# Side-chain substitutions in a minibinder directed at Toxin CcdB

An arginine projects from a strand of Toxin CcdB, just beyond a loop that carries a tryptophan and two prolines. The surface around it is the site addressed here by a 76-residue minibinder, which approaches through its second and third helices. All structures and binding changes are computed rather than measured, and reflect how a structure prediction model rates each variant's interface.

Target sequence: MARFRAYKMASSKLLVLDLQADLLDDLKTRVIVPLYPVAELSWSMPRLNPRFAIRGELHVMATQRMAAVPAQDLGELVADLSAYRDEILAATDFLFQGF

Starting binder sequence: GSRRLFRRLERLYRKAKRRRKGIKDEEAAFELFNEFVADAQAVGEEEDERASEAEREALFKEFDRVLQARLEALKQ

Structure prediction before any mutation:
């Protein structure tokens, strides 16, 4: 598991984005945010909820639904979004700092 | 406001479409799709700062609809 990778949850179709810093890889939990297909939920803020194409399907990062999950709950790696770290960090900065 | 957003999105799509023609590799295509989405997102953020709260939800539902349709077109 690595930061800024997207995983399918082991027991569902839900995709999650891993936000855990690599220095903290030894923790038994991972801090993640859901990645939802855009058709499933109403979204109001591009800054808080950036969009990414995962295997050609548009998803929204639900930053405000951040959670810690057991590390074993993460399943298949489905995308590497590390090239978009600036957009991801801008969203988490907005959540925590409001700017 | 919204007409400017979608005009800018169309320009980004045409740029991505030209680059798509030269890409055969699936992973390279996925990188292009994410670049297109990132560029579109930046334009959407600029226009979001100009929209009223009431207009924002409708605007971004239409934005997502158009963006998804353009992604489907790029897959071809």
């Amino acid at each position: 598991m690595a930061r800024f990778r997207a995983y399918k949850m082991a027991s569902s179709k839900l995709l999650v984005l891993d936000l855990q810093a690599d220095l903290l890889d030894d923790l038994k939990t991972r801090v993640i945010v859901p990645l939802y297909p855009v058709a499933e939920l109403s979204w109001s803020m591009p800054r808080l909820n950036p969009r990414f194409a995962i295997r050609g399907e548009l998803h929204v990062m639900a930053t405000q639904r951040m959670a810690a999950v057991p590390a074993q709950d993460l399943g298949e790696l489905v995308a590497d979004l590390s090239a978009y770290r600036d957009e991801i960090l801008a969203a988490t900065d907005f959540l925590f700092q409001g700017f | 406001g919204s007409r400017r957003l979608f005009r800018r999105l169309e320009r980004l799509y045409r740029k991505a479409k030209r680059r798509r023609k030269g890409i055969k590799d699936e992973e390279a295509a996925f990188e292009l799709f994410n670049e297109f989405v990132a560029d579109a997102q930046a334009v959407g953020e600029e226009e979001d700062e100009r929209a009223s709260e009431a207009e924002r939800e409708a605007l971004f539902k239409e934005f997502d609809r158009v963006l998804q349709a353009r992604l489907e077109a790029l897959k071809q």

Each design adds one substitution to the best design so far and is compared with it.

## R56L

Arg56, in helix 3 of the starting binder, has no consistent contact with the target. Replacing it with leucine is predicted to impair binding severely, and arginine is kept. The variant cannot be placed reliably on the target, a result the starting contacts do not explain.

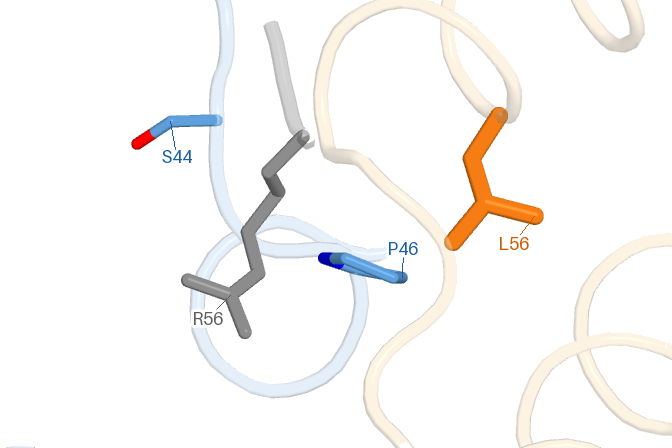
R56L overlaid on the earlier design's pose near target Ser44 and Pro46, with the old side chain in gray, the new one in orange and target residues in blue. Dashes in these pictures mark polar contacts in a single prediction; the description keeps to bonds found in a majority of the models.

## E57K

The next design reverses the charge of binder Glu57, a helix 3 residue that only grazes target Ser42. Predicted binding is essentially unchanged, so the substitution is not adopted. The lysine rests against target Trp43, and binder Leu71 gains contacts with the target's Gly56 and Glu57. Additional contacts evidently need not improve the prediction.

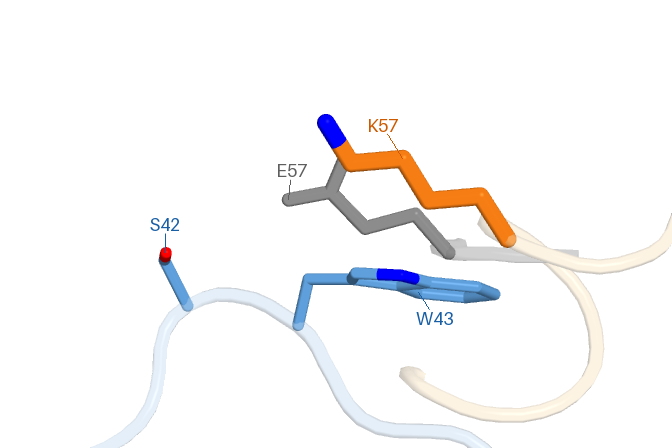
Binder substitution E57K with target Ser42 and Trp43.

## D48W

Asp48 lies in the loop between binder helices 2 and 3, where it touches target Pro46. Tryptophan here is expected to reduce affinity greatly, and the starting design remains the best so far. No dependable binding arrangement emerges. Although aromatic rings often stack well on proline, this loop may need a small, polar residue to hold its shape.

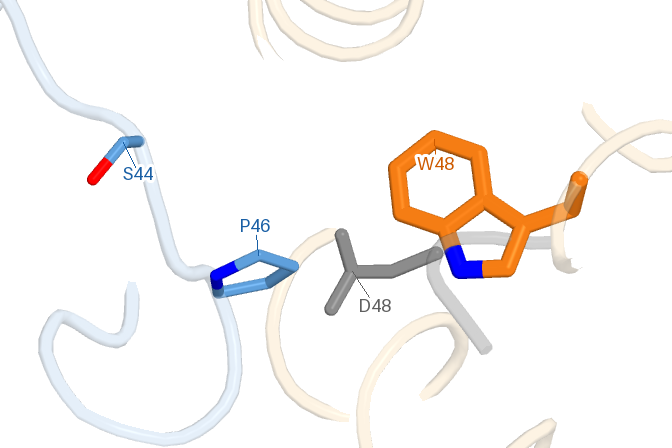
D48W superimposed on the earlier design's pose, with target Ser44 and Pro46.

## A38R

In binder helix 2, Ala38 sits against target Tyr84. Exchanging it for arginine is predicted to boost binding, and the substitution is carried forward.

Arg38 reaches Glu87, in a target helix, lying against it and forming a salt bridge. Meanwhile, the backbone of binder Glu35 loses its hydrogen bond to target Tyr84. The likely advantage is that a long, positive side chain can engage an acidic residue beyond the reach of alanine while still suiting a helix.

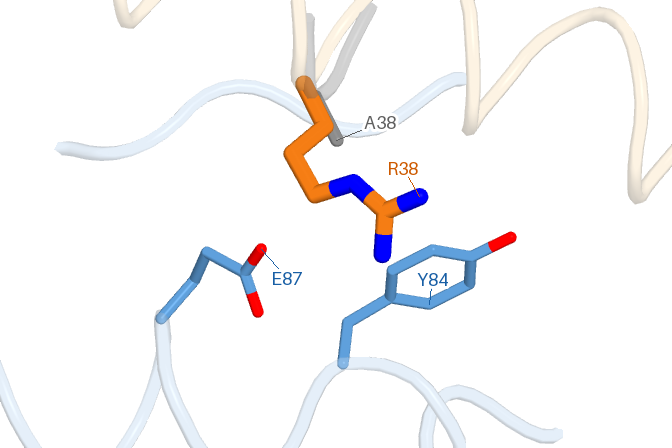
A38R with target Tyr84 and Glu87.

## D48F

With Arg38 in place, binder loop residue Asp48 no longer touches the target consistently. This design changes it to phenylalanine. Predicted binding is sharply reduced, and aspartate stays.

As with tryptophan, the binder's position on the target becomes uncertain. Because aspartate is preferred whether or not it contacts the target, its role may be internal to the binder, perhaps stabilizing the turn between the helices.

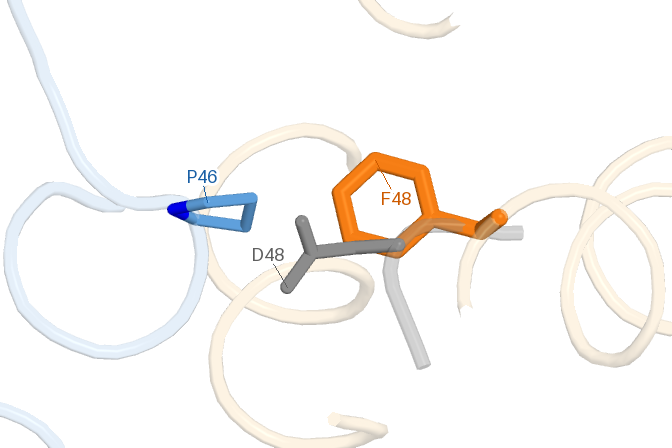
D48F laid onto the earlier design's pose beside target Pro46.

## F30Y

Phe30, in binder helix 2, contacts target Ala79 and Leu81 in the best design so far. Tyrosine adds a hydroxyl to its ring. The substitution is predicted to be harmless but brings no clear gain, and it is set aside.

Tyr30 lies against target Arg55 instead, as phenylalanine does in the starting design. In this background, the two placements appear to be of similar value.

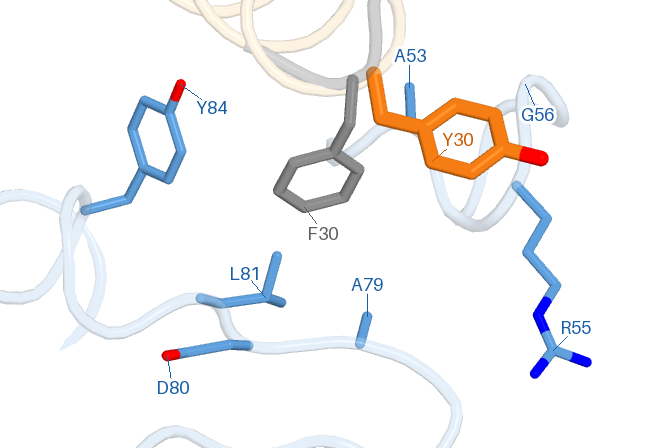
F30Y among target residues including Arg55, Ala79 and Leu81.

## G44L

Gly44, in binder helix 2, has no side chain and no regular partner on the target. Leucine at this position is expected to enhance affinity substantially, and it joins Arg38 in the best design so far.

The new side chain settles against target Pro46, whose ring offers a nonpolar surface suited to leucine. Leucine also favors a helical backbone much more than glycine does, so the gain may combine better packing with a steadier helix.

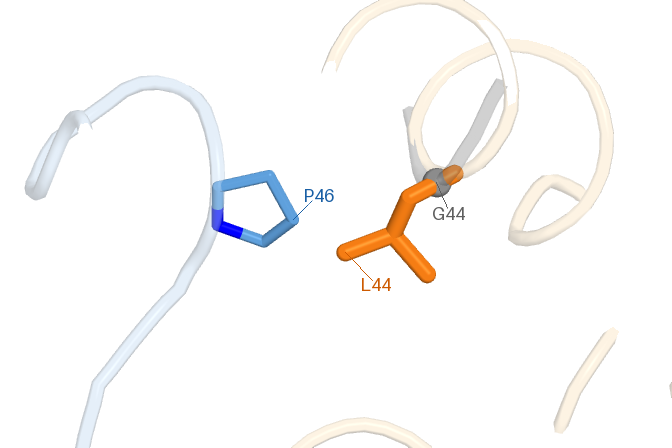
G44L with target Pro46.

## N34L

Binder Asn34, in helix 2, hydrogen-bonds to the backbone of target Ala53 and nestles against both that residue and target Tyr84. Leucine is similar in size but nonpolar. It is predicted to diminish binding drastically and is not retained.

The variant has no well-defined position on the target. A plausible reading is that this site requires both the shape and the polarity of asparagine, and leucine has no amide to offer the target's strand.

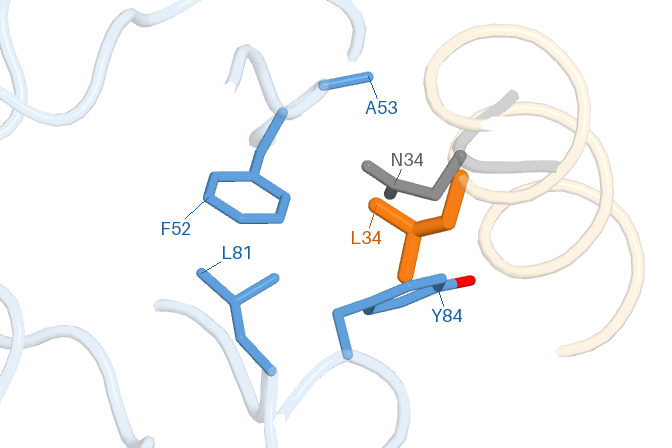
N34L overlaid on the earlier design's pose, with target Phe52, Ala53, Leu81 and Tyr84.

## R38P

Binder Arg38 now lies against target Tyr84 and Glu87 and forms a salt bridge with the latter. A proline in its place is predicted to be very harmful, so arginine remains.

Pro38 still touches target Glu87 but cannot pair with its charge. The binder also shifts: its Phe30 leaves target Ala79 and Leu81, and its Val37 leaves target Leu58. Proline lacks the backbone amide hydrogen that a helix uses, and distortion of helix 2 could account for these wider losses.

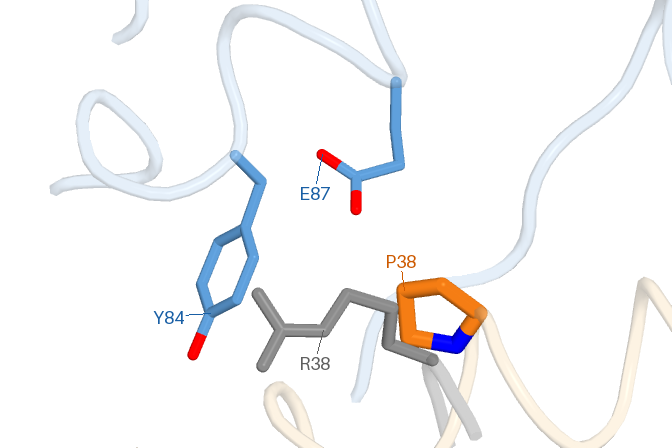
R38P with target Tyr84 and Glu87.

## F60M

From binder helix 3, Phe60 meets Ser44 and Pro46 in the target loop. Substituting methionine is predicted to improve binding, and this becomes the best design so far, with Arg38 and Leu44 retained.

Met60 keeps only the contact with target Pro46. Nearby, binder Glu45 moves from target Pro46 to Arg47, and binder Glu53 gains a hydrogen bond to target Trp43. A flexible nonpolar chain may fit this loop more easily than a rigid ring, allowing its neighbors to adjust.

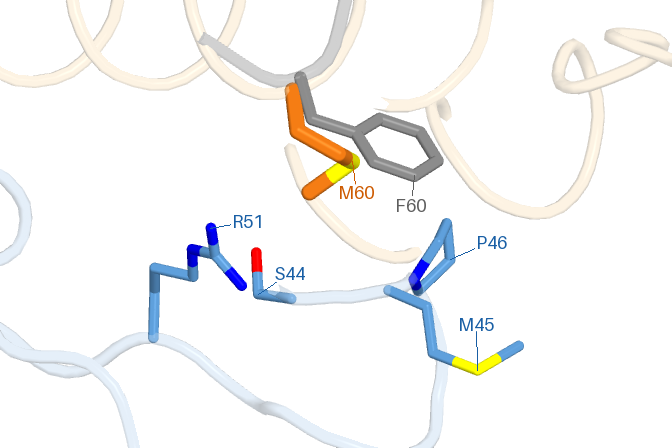
F60M with target Ser44, Met45, Pro46 and Arg51.

## N34Q

Binder Asn34 still bonds to the backbone of target Ala53 and touches Ala53 and Tyr84. Glutamine preserves its amide while lengthening the side chain by one carbon. Predicted binding is greatly reduced, and asparagine is kept.

Gln34 makes the same contacts, including the hydrogen bond, but its neighbors rearrange. Binder Phe30 trades target Ala79 and Leu81 for Arg55, and binder Gln41 no longer packs against target Arg51. Binder Val37 gains target Phe52 and binder Arg38 regains a salt bridge to target Glu87, apparently without compensating. The hydrogen bond alone therefore seems insufficient, and the spacing at which asparagine makes it may matter as well.

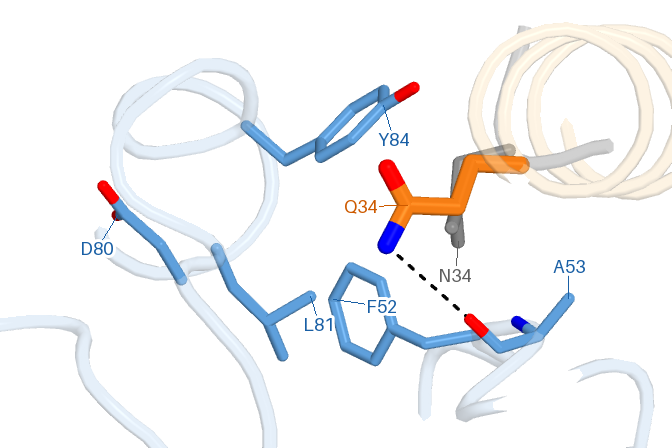
N34Q with target Phe52, Ala53, Asp80, Leu81 and Tyr84.

## L71M

Leu71, in binder helix 3, rests on the target strand residues Ala53 and Leu58. Changing it to methionine is expected to reduce affinity, and the substitution is dropped.

Met71 keeps both partners and adds target Gly56 and Glu57, while binder Lys75 gains a hydrogen bond to the backbone of target Gly56. These gains do not account for the decline. Possibly the branched, less flexible leucine fits this surface more snugly.

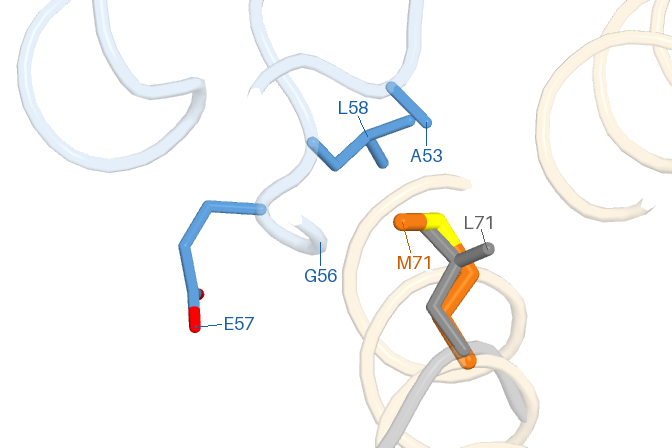
L71M with target Ala53, Gly56, Glu57 and Leu58.

## N34V

This design puts a short, branched valine in place of binder Asn34, which contacts target Tyr84 and hydrogen-bonds to target Ala53. The substitution is predicted to impair binding heavily and is not carried forward.

Val34 loses Ala53 and lies against target Ala83 and Tyr84. Binder Val37 also gains target Tyr84, and binder Arg38 bonds to the target's Ala83 backbone and pairs with its Glu87. However, binder Phe30 loses target Ala79 and Leu81, and binder Phe33 loses target Gly56. Together with leucine and glutamine, valine suggests that a short amide is needed to hold helix 2 in register with the target strand.

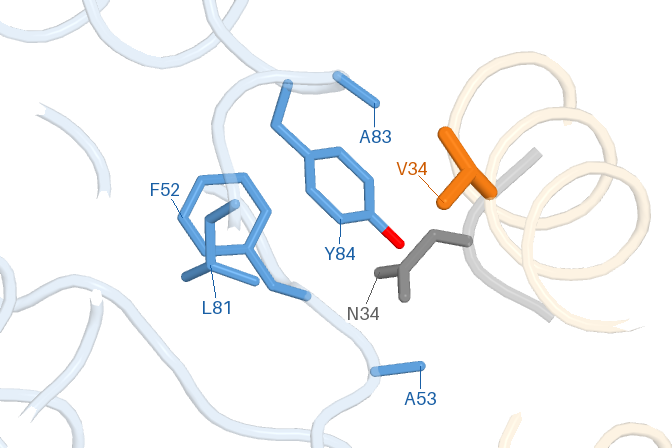
N34V with target Phe52, Ala53, Leu81, Ala83 and Tyr84.

## F30Y revisited

Tyrosine again replaces binder Phe30, which contacts target Ala79 and Leu81, now in a design that also contains Leu44 and Met60. This time it is predicted to diminish binding, and phenylalanine stays.

The ring again moves to target Arg55. Target Glu57 gains a salt bridge with binder Lys75, but also comes near the like charge of binder Glu72. That repulsion may contribute, or the original ring placement may be worth more in this background. Either way, a substitution that is neutral in one design need not be neutral in another.

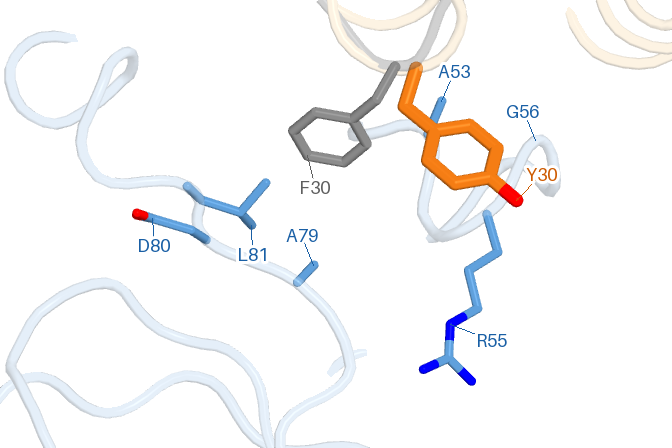
F30Y with target Ala53, Arg55, Gly56, Ala79, Asp80 and Leu81.

## D64A

Asp64, in binder helix 3, forms a salt bridge with target Arg51 and touches target Val38. Trimming it to alanine is expected to reduce affinity by a large margin, so aspartate is retained.

Ala64 still touches target Val38, but the salt bridge disappears, as does the hydrogen bond from binder Glu53 to target Trp43. New packing of binder Phe63 against target Arg51, and of binder Glu45 against target Pro46, does not appear to compensate. The target arginine probably needs an oppositely charged partner.

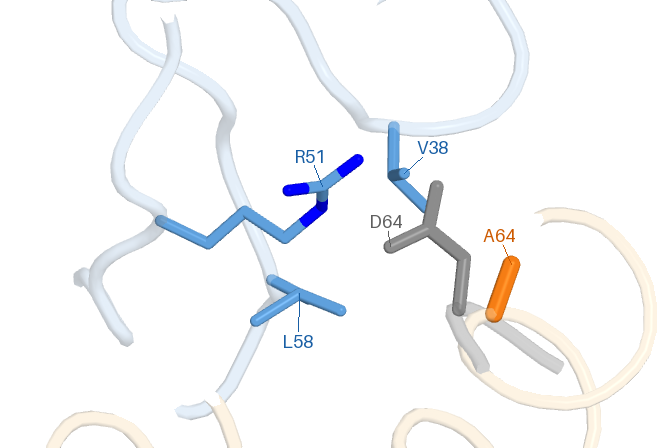
D64A with target Val38, Arg51 and Leu58.

## L67R

Binder Leu67, in helix 3, lies against target Leu58. With arginine in its place, predicted binding is severely reduced, and leucine is kept.

No reliable arrangement of the complex is obtained. Target Leu58 is also covered by binder Val37 and Leu71, so arginine would probably bring a charge into a nonpolar cluster, where shedding water is costly.

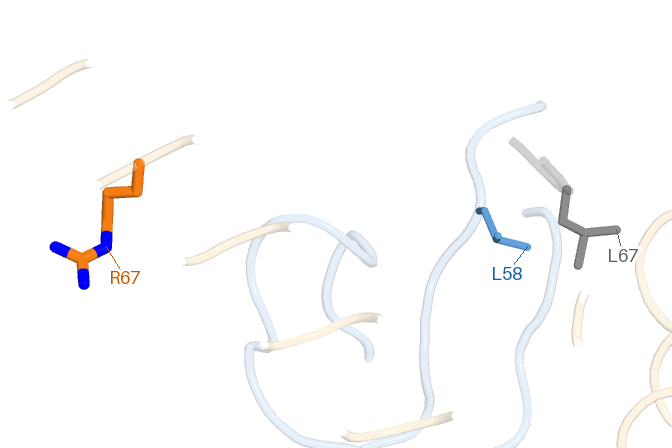
L67R superimposed on the earlier design's pose beside target Leu58.

## The resulting design

The best design overall carries A38R, G44L and F60M. Its predicted binding is greatly improved over the start, and its interface is modelled with confidence.

Final binder sequence: GSRRLFRRLERLYRKAKRRRKGIKDEEAAFELFNEFVRDAQAVLEEEDERASEAEREALMKEFDRVLQARLEALKQ

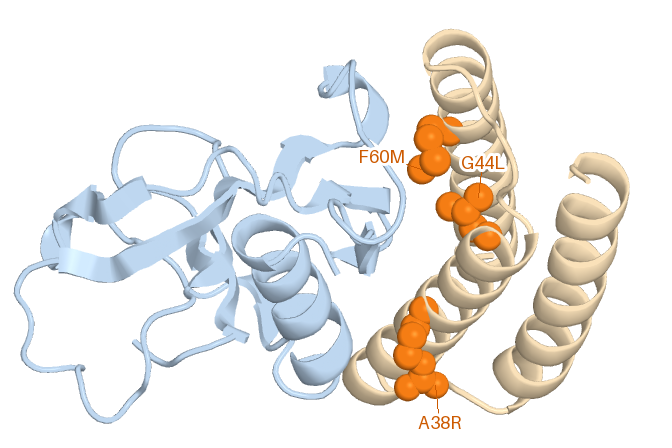
The whole final complex, with the target in pale blue, the binder in pale orange and the side chains that differ from the start as orange spheres.

## What the predictions favor against CcdB

The predictions favor nonpolar cover for two parts of the target. Its Pro46 is best met, among the variants examined, by leucine at binder position 44 and methionine at 60. Its Leu58 is covered by binder Val37, Leu67 and Leu71, with leucine preferred to arginine at 67 and to methionine at 71. Toward target Ala79 and Leu81, phenylalanine is a safer choice than tyrosine at binder position 30.

Specific polar residues complete the modelled interface. The binder needs asparagine at 34 for the backbone of target Ala53 and an acidic residue, aspartate, at 64 for target Arg51. Arginine is favored at 38, where it reaches target Tyr84 and Glu87, although its salt bridge appears only in some models and is absent from the final one.

The predictions argue against proline within helix 2, aromatic replacements for binder Asp48, and leucine in place of binder Arg56, which touches target Met45 in the final complex. They also discourage adding contacts for their own sake, and favor side chains whose length, shape and charge match the surface they face.